# Mutating a minibinder against a GntR-type helix-turn-helix domain

An arginine, long and positively charged, projects from a helix at the binding site of this target, an HTH gntR-type domain-containing protein. Around it lie a tyrosine, a threonine and a pair of asparagines.

Target sequence: MSWTFDNKKPIYLQIMEKIKLQIVSHTLEPNQQLPTVRELASEAGVNPNTIQRALSDLEREGFVYSKRTTGRFVTKDKELIAQSRKQLSEEELEHFVSSMTHFGYEKEELPGVVSDYIKGV

Starting binder, 70 residues: MRERIRELERELRGLDFEIQKPENLHHHAIKQGGDPAYIERLNREVDRLYNQIKVVLSEIFRLEAELAAQ

Here is the predicted structure of the unmutated complex.
């Protein structure tokens, strides 16, 4: 996972976003054990408390849970994961549709444009 | 209870603003292979601010749990 950060945004929020992306993409599977705080801090090049803050907020949002002294795990809640993936995808679709209609495409053309692009990749 | 939570959220936003610079400097110093003493000084500043943040977050979490139980 690439750990680069925008200087205009709190680092802990960017860590939350990156972990959420791993969860919704199934790079981190439901109920999978997360790397330790120390491992994450080393990989990201940040203070361990920055990781602790991100994980605490993810736990408060339901994306992560803790088991006693074992560690932290990706949520088992597949509906939350699916809903979050849908929300992130809708944000991307909104930007896409807005840009394409600004370029002069009709909305009914877009399914074909997307289909053709996907086939060419 | 809700008013107290809003008060704590304002405190949290202030602390989140204060911690951004030392967090960014720390990350940059690590990425560039900077002076270990400087990195450690930044670590201590980030830790100091996170100790304050932890107190505020614990109280917010406690009050939210009380509201959910009502």

Every structure and binding outcome here was computed, and none was measured. Each candidate was made by mutating the working design, the best binder so far, and then compared with it.

## 1. His26→Arg and Asp47→Asn

On the binder's first helix, His26 rested against target Val46 and Asn47. On its second, Asp47 hydrogen-bonded to target Asn47 and Asn49. Introducing both mutations brought a steep decline in predicted binding.

The candidate could not be placed reliably on the target and was dropped. Asparagine keeps aspartate's shape without the charge that strengthens its hydrogen bonds, while arginine is longer than histidine; either difference may have mattered.

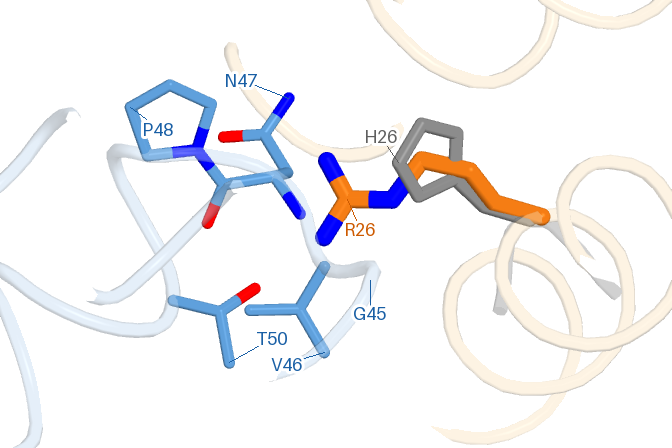
His26→Arg overlaid on the earlier pose near target Val46 and Asn47, with the old side chain gray, the new one orange and target residues blue. Dashes in these pictures mark polar contacts in a single prediction; only those that persist from model to model count as bonds in the text.

## 2. Asp47→Trp and Tyr50→Glu

Binder Asp47 engaged the target's asparagines, and Tyr50, a turn further along, lay against target Asn49 and Arg53. When these mutations were introduced, modelled binding weakened greatly.

No dependable pose emerged. Glutamate might seem a natural partner for arginine, but this candidate gave up both a broad aromatic surface and a compact hydrogen-bond acceptor, plausibly too much to offset.

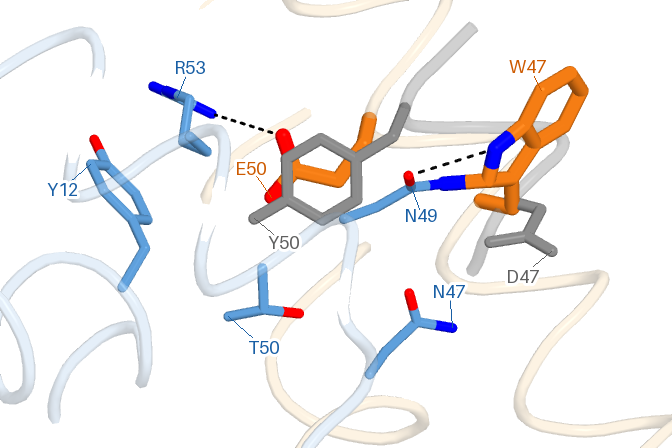
Tyr50→Glu and Asp47→Trp beside target Asn47, Asn49 and Arg53.

## 3. Leu12→Phe and Asp16→Asn

In the binder's first helix, Leu12 only grazed target Arg53. Asp16 formed a salt bridge with that arginine, and both hydrogen-bonded to and leaned on target Tyr12. This variant's predicted interaction lost much of the working design's strength.

Phe12 remained peripheral. Asn16 hydrogen-bonded to Arg53, but the salt bridge and Tyr12 contacts disappeared. Elsewhere, binder Asn24 met target Ile11, while binder Glu64 lost its salt bridge to target Arg60. Neutralizing position 16 seemed the likelier cause, though it was not tested alone.

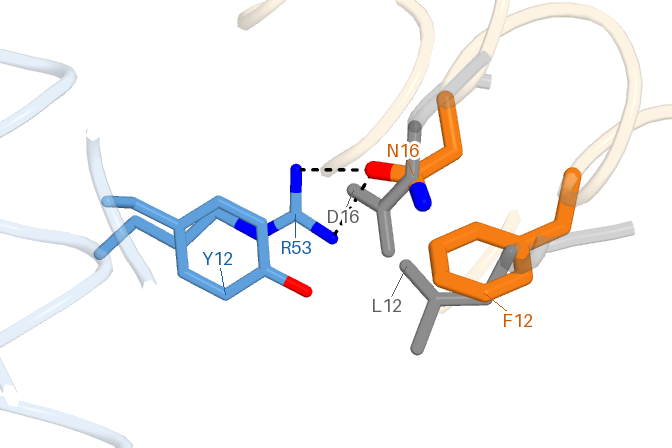
Asp16→Asn and Leu12→Phe with target Tyr12 and Arg53.

## 4. Asp47→Gln and Tyr50→Phe

Binder Asp47 and Tyr50 shared target Asn49 as a partner. Where these mutations were made, computed affinity fell sharply.

The binding arrangement became uncertain. Phenylalanine removes only a hydroxyl, and glutamine remains polar, but its extra length and missing charge may have suited the target's asparagines poorly.

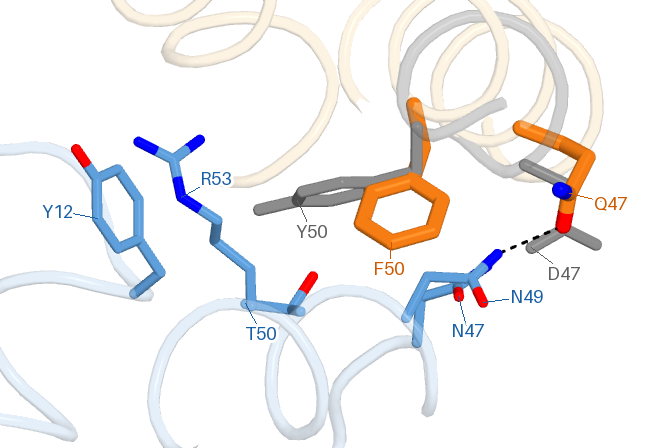
Tyr50→Phe and Asp47→Gln near target Asn47, Asn49 and Arg53.

## 5. Asn43→Thr and Leu57→Tyr

On the binder's second helix, Asn43 hydrogen-bonded to target Asn47, and Leu57 pressed against target Arg53. Both were changed, and the predicted outcome was a large decline in binding.

There was no trustworthy complex to inspect. Threonine may have been too short for the hydrogen bond, or tyrosine too bulky for leucine's place.

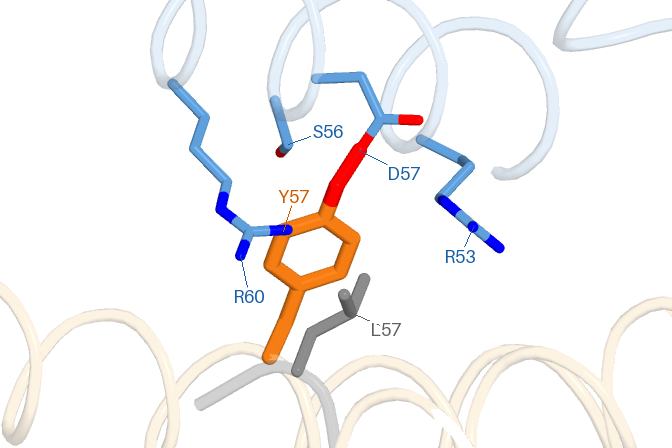
Leu57→Tyr among target Arg53, Ser56, Asp57 and Arg60.

## 6. Asp16→Glu and Tyr50→Lys

Binder Asp16 and Tyr50 both met target Arg53, one through charge and the other through packing. The variant's predicted affinity decreased substantially.

Its placement was unresolved. Glutamate preserved the acid, whereas lysine replaced a ring with a positive charge near the arginine, making it the more suspect mutation.

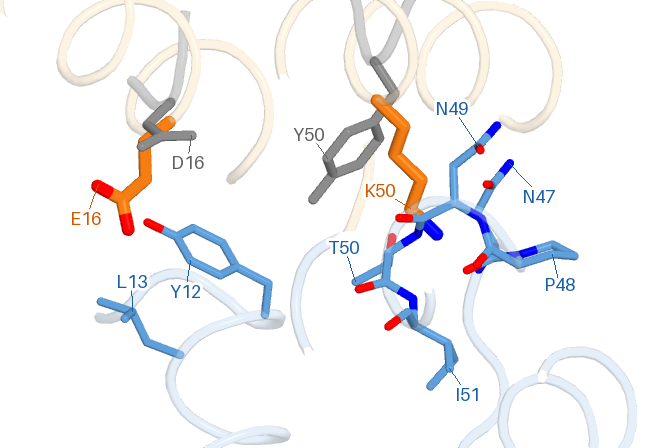
Tyr50→Lys and Asp16→Glu overlaid on the earlier pose near target Tyr12, Asn49 and Thr50.

## 7. His26→Arg and Lys31→Leu

Binder His26 sat against target Val46 and Asn47, while Lys31 just brushed target Thr4. Making these mutations produced a major drop in modelled binding.

The pose was again unreliable. Arg26 had now accompanied large losses with different partners, suggesting that a long cation fitted this spot poorly.

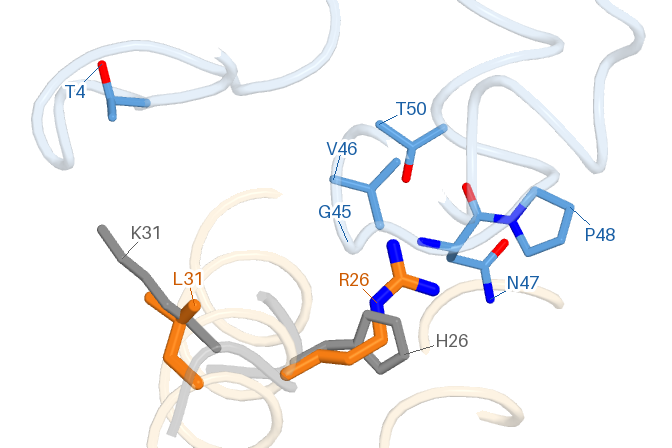
His26→Arg and Lys31→Leu superimposed on the earlier pose near target Thr4, Val46 and Asn47.

## 8. Glu23→His and Val46→His

Glu23, in the binder's first helix, lay against target Thr50 and hydrogen-bonded to it. Binder Val46 touched target Asn47. With both histidines introduced, binding was predicted to weaken severely.

No convincing complex formed in the prediction. A ring may have missed the threonine hydroxyl that flexible glutamate reached, or crowded the space valine occupied.

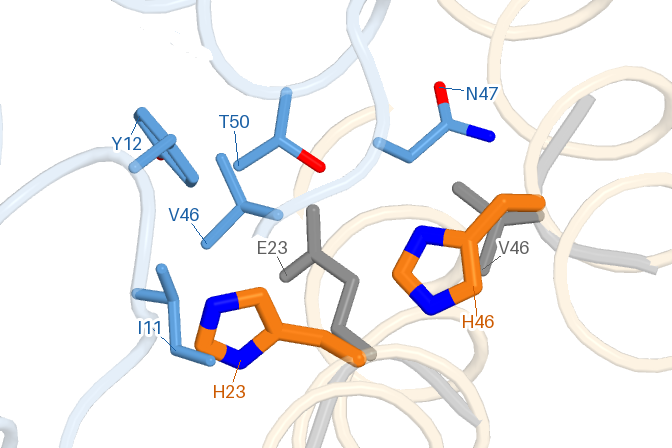
Glu23→His and Val46→His overlaid on the earlier pose beside target Asn47 and Thr50.

## 9. Asp16→Glu and Tyr50→Gln

Binder Asp16 engaged target Tyr12 and Arg53, while Tyr50 covered target Asn49 and Arg53. The variant's computed interaction was far weaker than the working design's.

Its contacts could not be established. Glutamine is neutral, so repulsion alone could not explain the losses involving position 50; the missing tyrosine surface probably contributed.

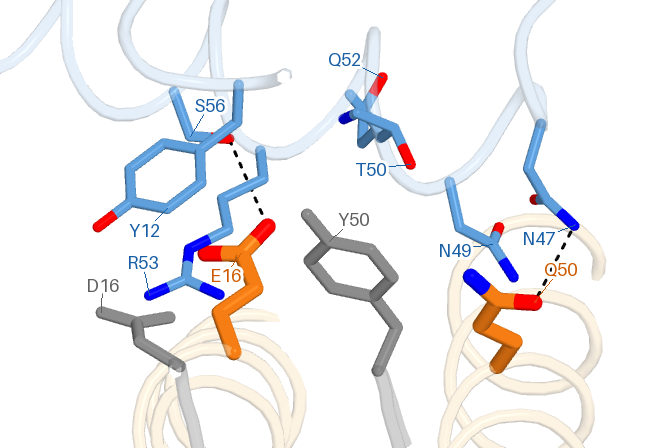
Tyr50→Gln and Asp16→Glu around target Tyr12, Asn49 and Arg53.

## 10. Glu23→Gly and Asn43→Ser

Binder Glu23 and Asn43 hydrogen-bonded to target Thr50 and Asn47, respectively. Where both were shortened, predicted affinity plunged.

The binder had no well-defined position. Glycine removes the side chain and tends to destabilize helices, and serine may not have reached its partner.

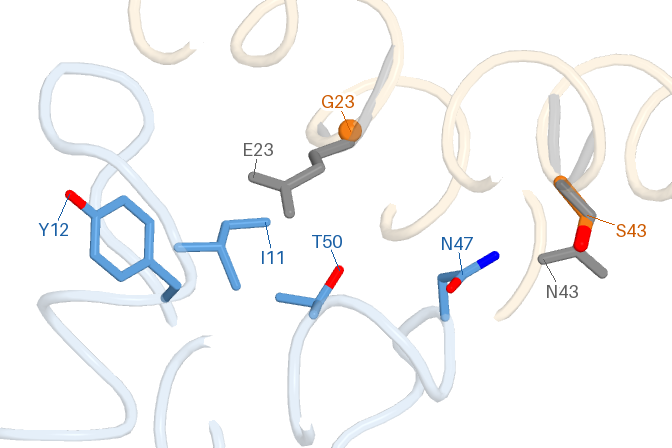
Glu23→Gly and Asn43→Ser laid onto the earlier pose near target Asn47 and Thr50.

## 11. Asp16→Met and Tyr50→Phe

Binder Asp16 supplied a negative charge to target Arg53, against which Tyr50 also rested. Both positions became more hydrophobic, and the modelled outcome was a steep decline in binding.

The docking was uncertain. Methionine cannot form a salt bridge, although Phe50, also present in candidate 4, could have shared responsibility.

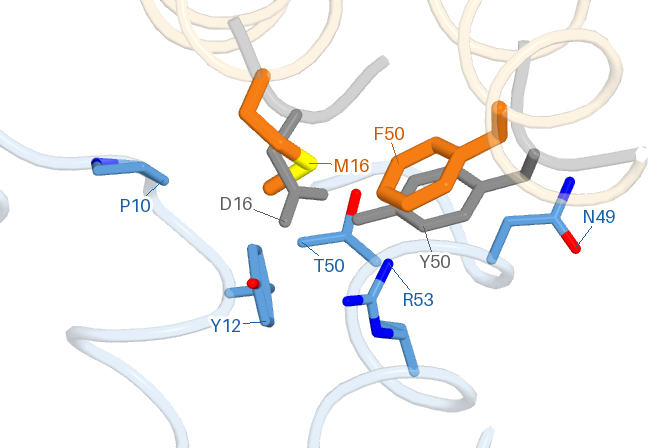
Tyr50→Phe and Asp16→Met beside target Tyr12, Asn49 and Arg53.

## 12. Asp47→Arg and Tyr50→Thr

Binder Asp47 and Tyr50 spanned the target from Asn47 to Arg53. This variant's computed affinity decreased greatly.

No credible pose was found. Arginine's side chain donates hydrogen bonds where aspartate's accepted them, and threonine covers little surface, so both interactions may have suffered. The starting binder remained the working design.

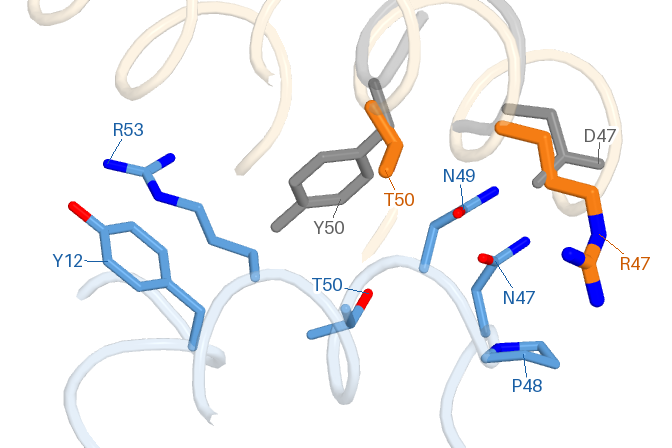
Tyr50→Thr and Asp47→Arg overlaid on the earlier pose near target Asn47, Asn49 and Arg53.

## 13. Asp16→Glu and Val46→Ile

Binder Asp16 contacted target Tyr12 and Arg53, and binder Val46 sat against target Asn47. Introducing these mutations gave an improvement in predicted binding, and the candidate became the working design.

Glu16 retained aspartate's interactions, and Ile46 still met Asn47. Each added a carbon while preserving its chemistry, perhaps giving a closer fit, but the unchanged contacts did not explain the gain. Glutamate's acceptability here pointed toward position 50 as the problem in candidates 6 and 9.

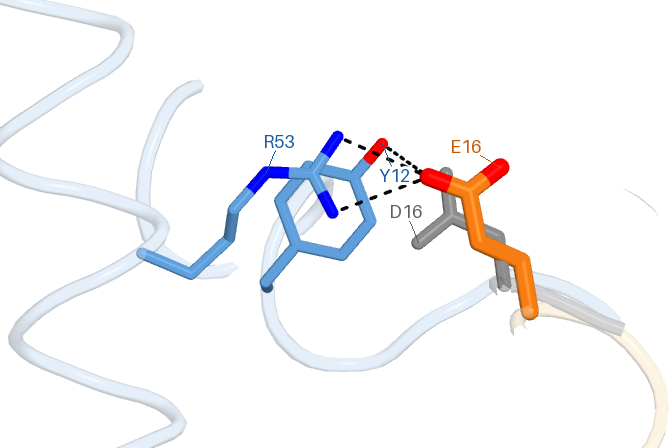
Asp16→Glu with target Tyr12 and Arg53.

## 14. Glu16→Asp and Lys54→Ser

Binder Glu16 engaged target Tyr12 and Arg53, while Lys54, on the second helix, only skimmed target Asn49. With these mutations introduced, modelled binding stayed about the same, and neither was adopted.

Asp16 made the same contacts, and Ser54 made no lasting ones. Either acid apparently served, and lysine seemed to contribute little. This hinted that Ile46 had driven the previous gain, without isolating it.

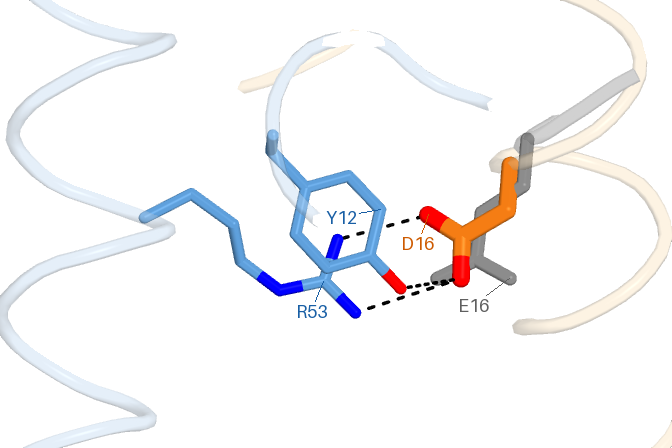
Glu16→Asp beside target Tyr12 and Arg53.

## 15. Glu23→Gln and Ile46→Val

Binder Glu23 hydrogen-bonded to target Thr50, and Ile46 leaned on target Asn47. The variant's predicted interaction lost a great deal of strength against the working design.

It lacked a reliable pose and was discarded. Since valine had supported a defined complex in the starting binder, suspicion fell on Gln23, whose neutral amide is a weaker hydrogen-bond acceptor than a carboxylate.

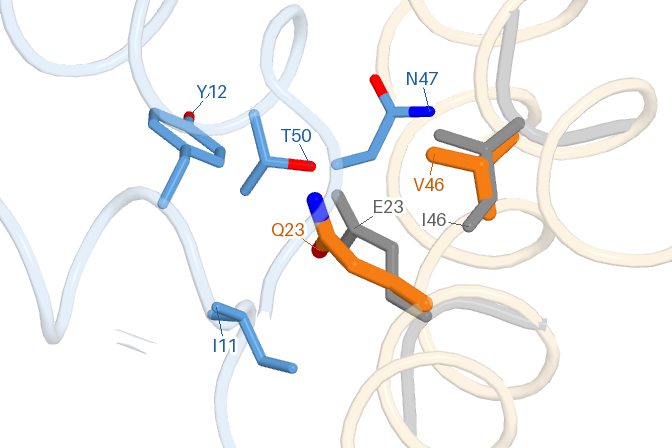
Glu23→Gln and Ile46→Val superimposed on the earlier pose near target Asn47 and Thr50.

## 16. Lys54→Phe and Phe61→Tyr

Binder Lys54 scarcely reached target Asn49, and Phe61, further along the second helix, rested on target Arg60. Where these mutations were made, predicted affinity climbed, and both were carried forward.

Phe54 lay across target Asn49, Gln52 and Arg53, while Tyr61 stayed on Arg60. Binder Gln20 lost contact with target Pro10. Aromatic rings pack well against flat amide and guanidinium groups, so Phe54 plausibly supplied the gain, though Tyr61 may have helped.

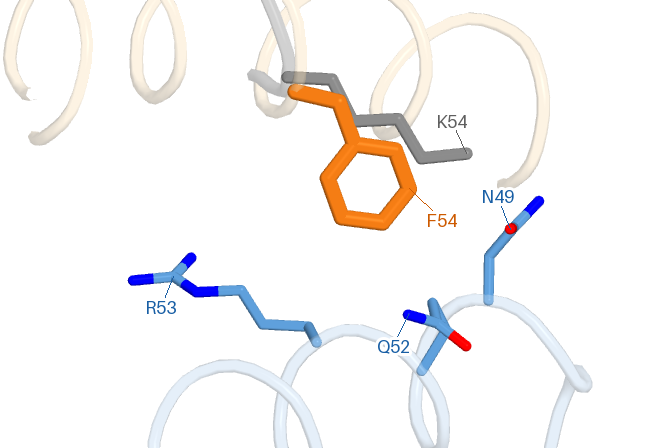
Lys54→Phe with target Asn49, Gln52 and Arg53.

## What this target wants from a binder

The best design was candidate 16, carrying Asp16→Glu, Val46→Ile, Lys54→Phe and Phe61→Tyr. It had a confidently modelled interface and far better predicted binding than the start.

Final binder: MRERIRELERELRGLEFEIQKPENLHHHAIKQGGDPAYIERLNREIDRLYNQIFVVLSEIYRLEAELAAQ

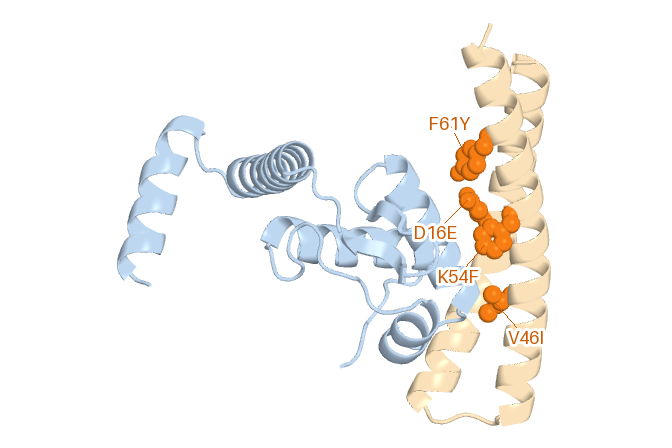
The final complex, with the target pale blue, the binder pale orange and side chains differing from the start shown as orange spheres.

Around target Arg53, the predictions favored charge pairing together with broad packing: an acid at binder position 16, also hydrogen-bonding to target Tyr12, and Tyr50, Phe54 and Leu57 along the second helix. An aromatic residue at binder position 61 covered target Arg60.

On the neighboring polar patch, they favored keeping binder Glu23 for target Thr50, binder Asn43 for target Asn47, and binder Asp47 for target Asn47 and Asn49, with Ile46 and His26 packed alongside. Binder His27, which reached the backbone of target Trp3, Ala44 and Gly45, and Ile30, against Gly45, were never varied.

The predictions argued against removing the acids at binder positions 16, 23 and 47, replacing Tyr50, shortening Asn43 or putting arginine at 26. Because mutations came in pairs, these warnings remain inferences. Both predicted gains preserved the hydrogen bonds and acid–arginine pairing at the center of the site while enlarging side chains that faced the target.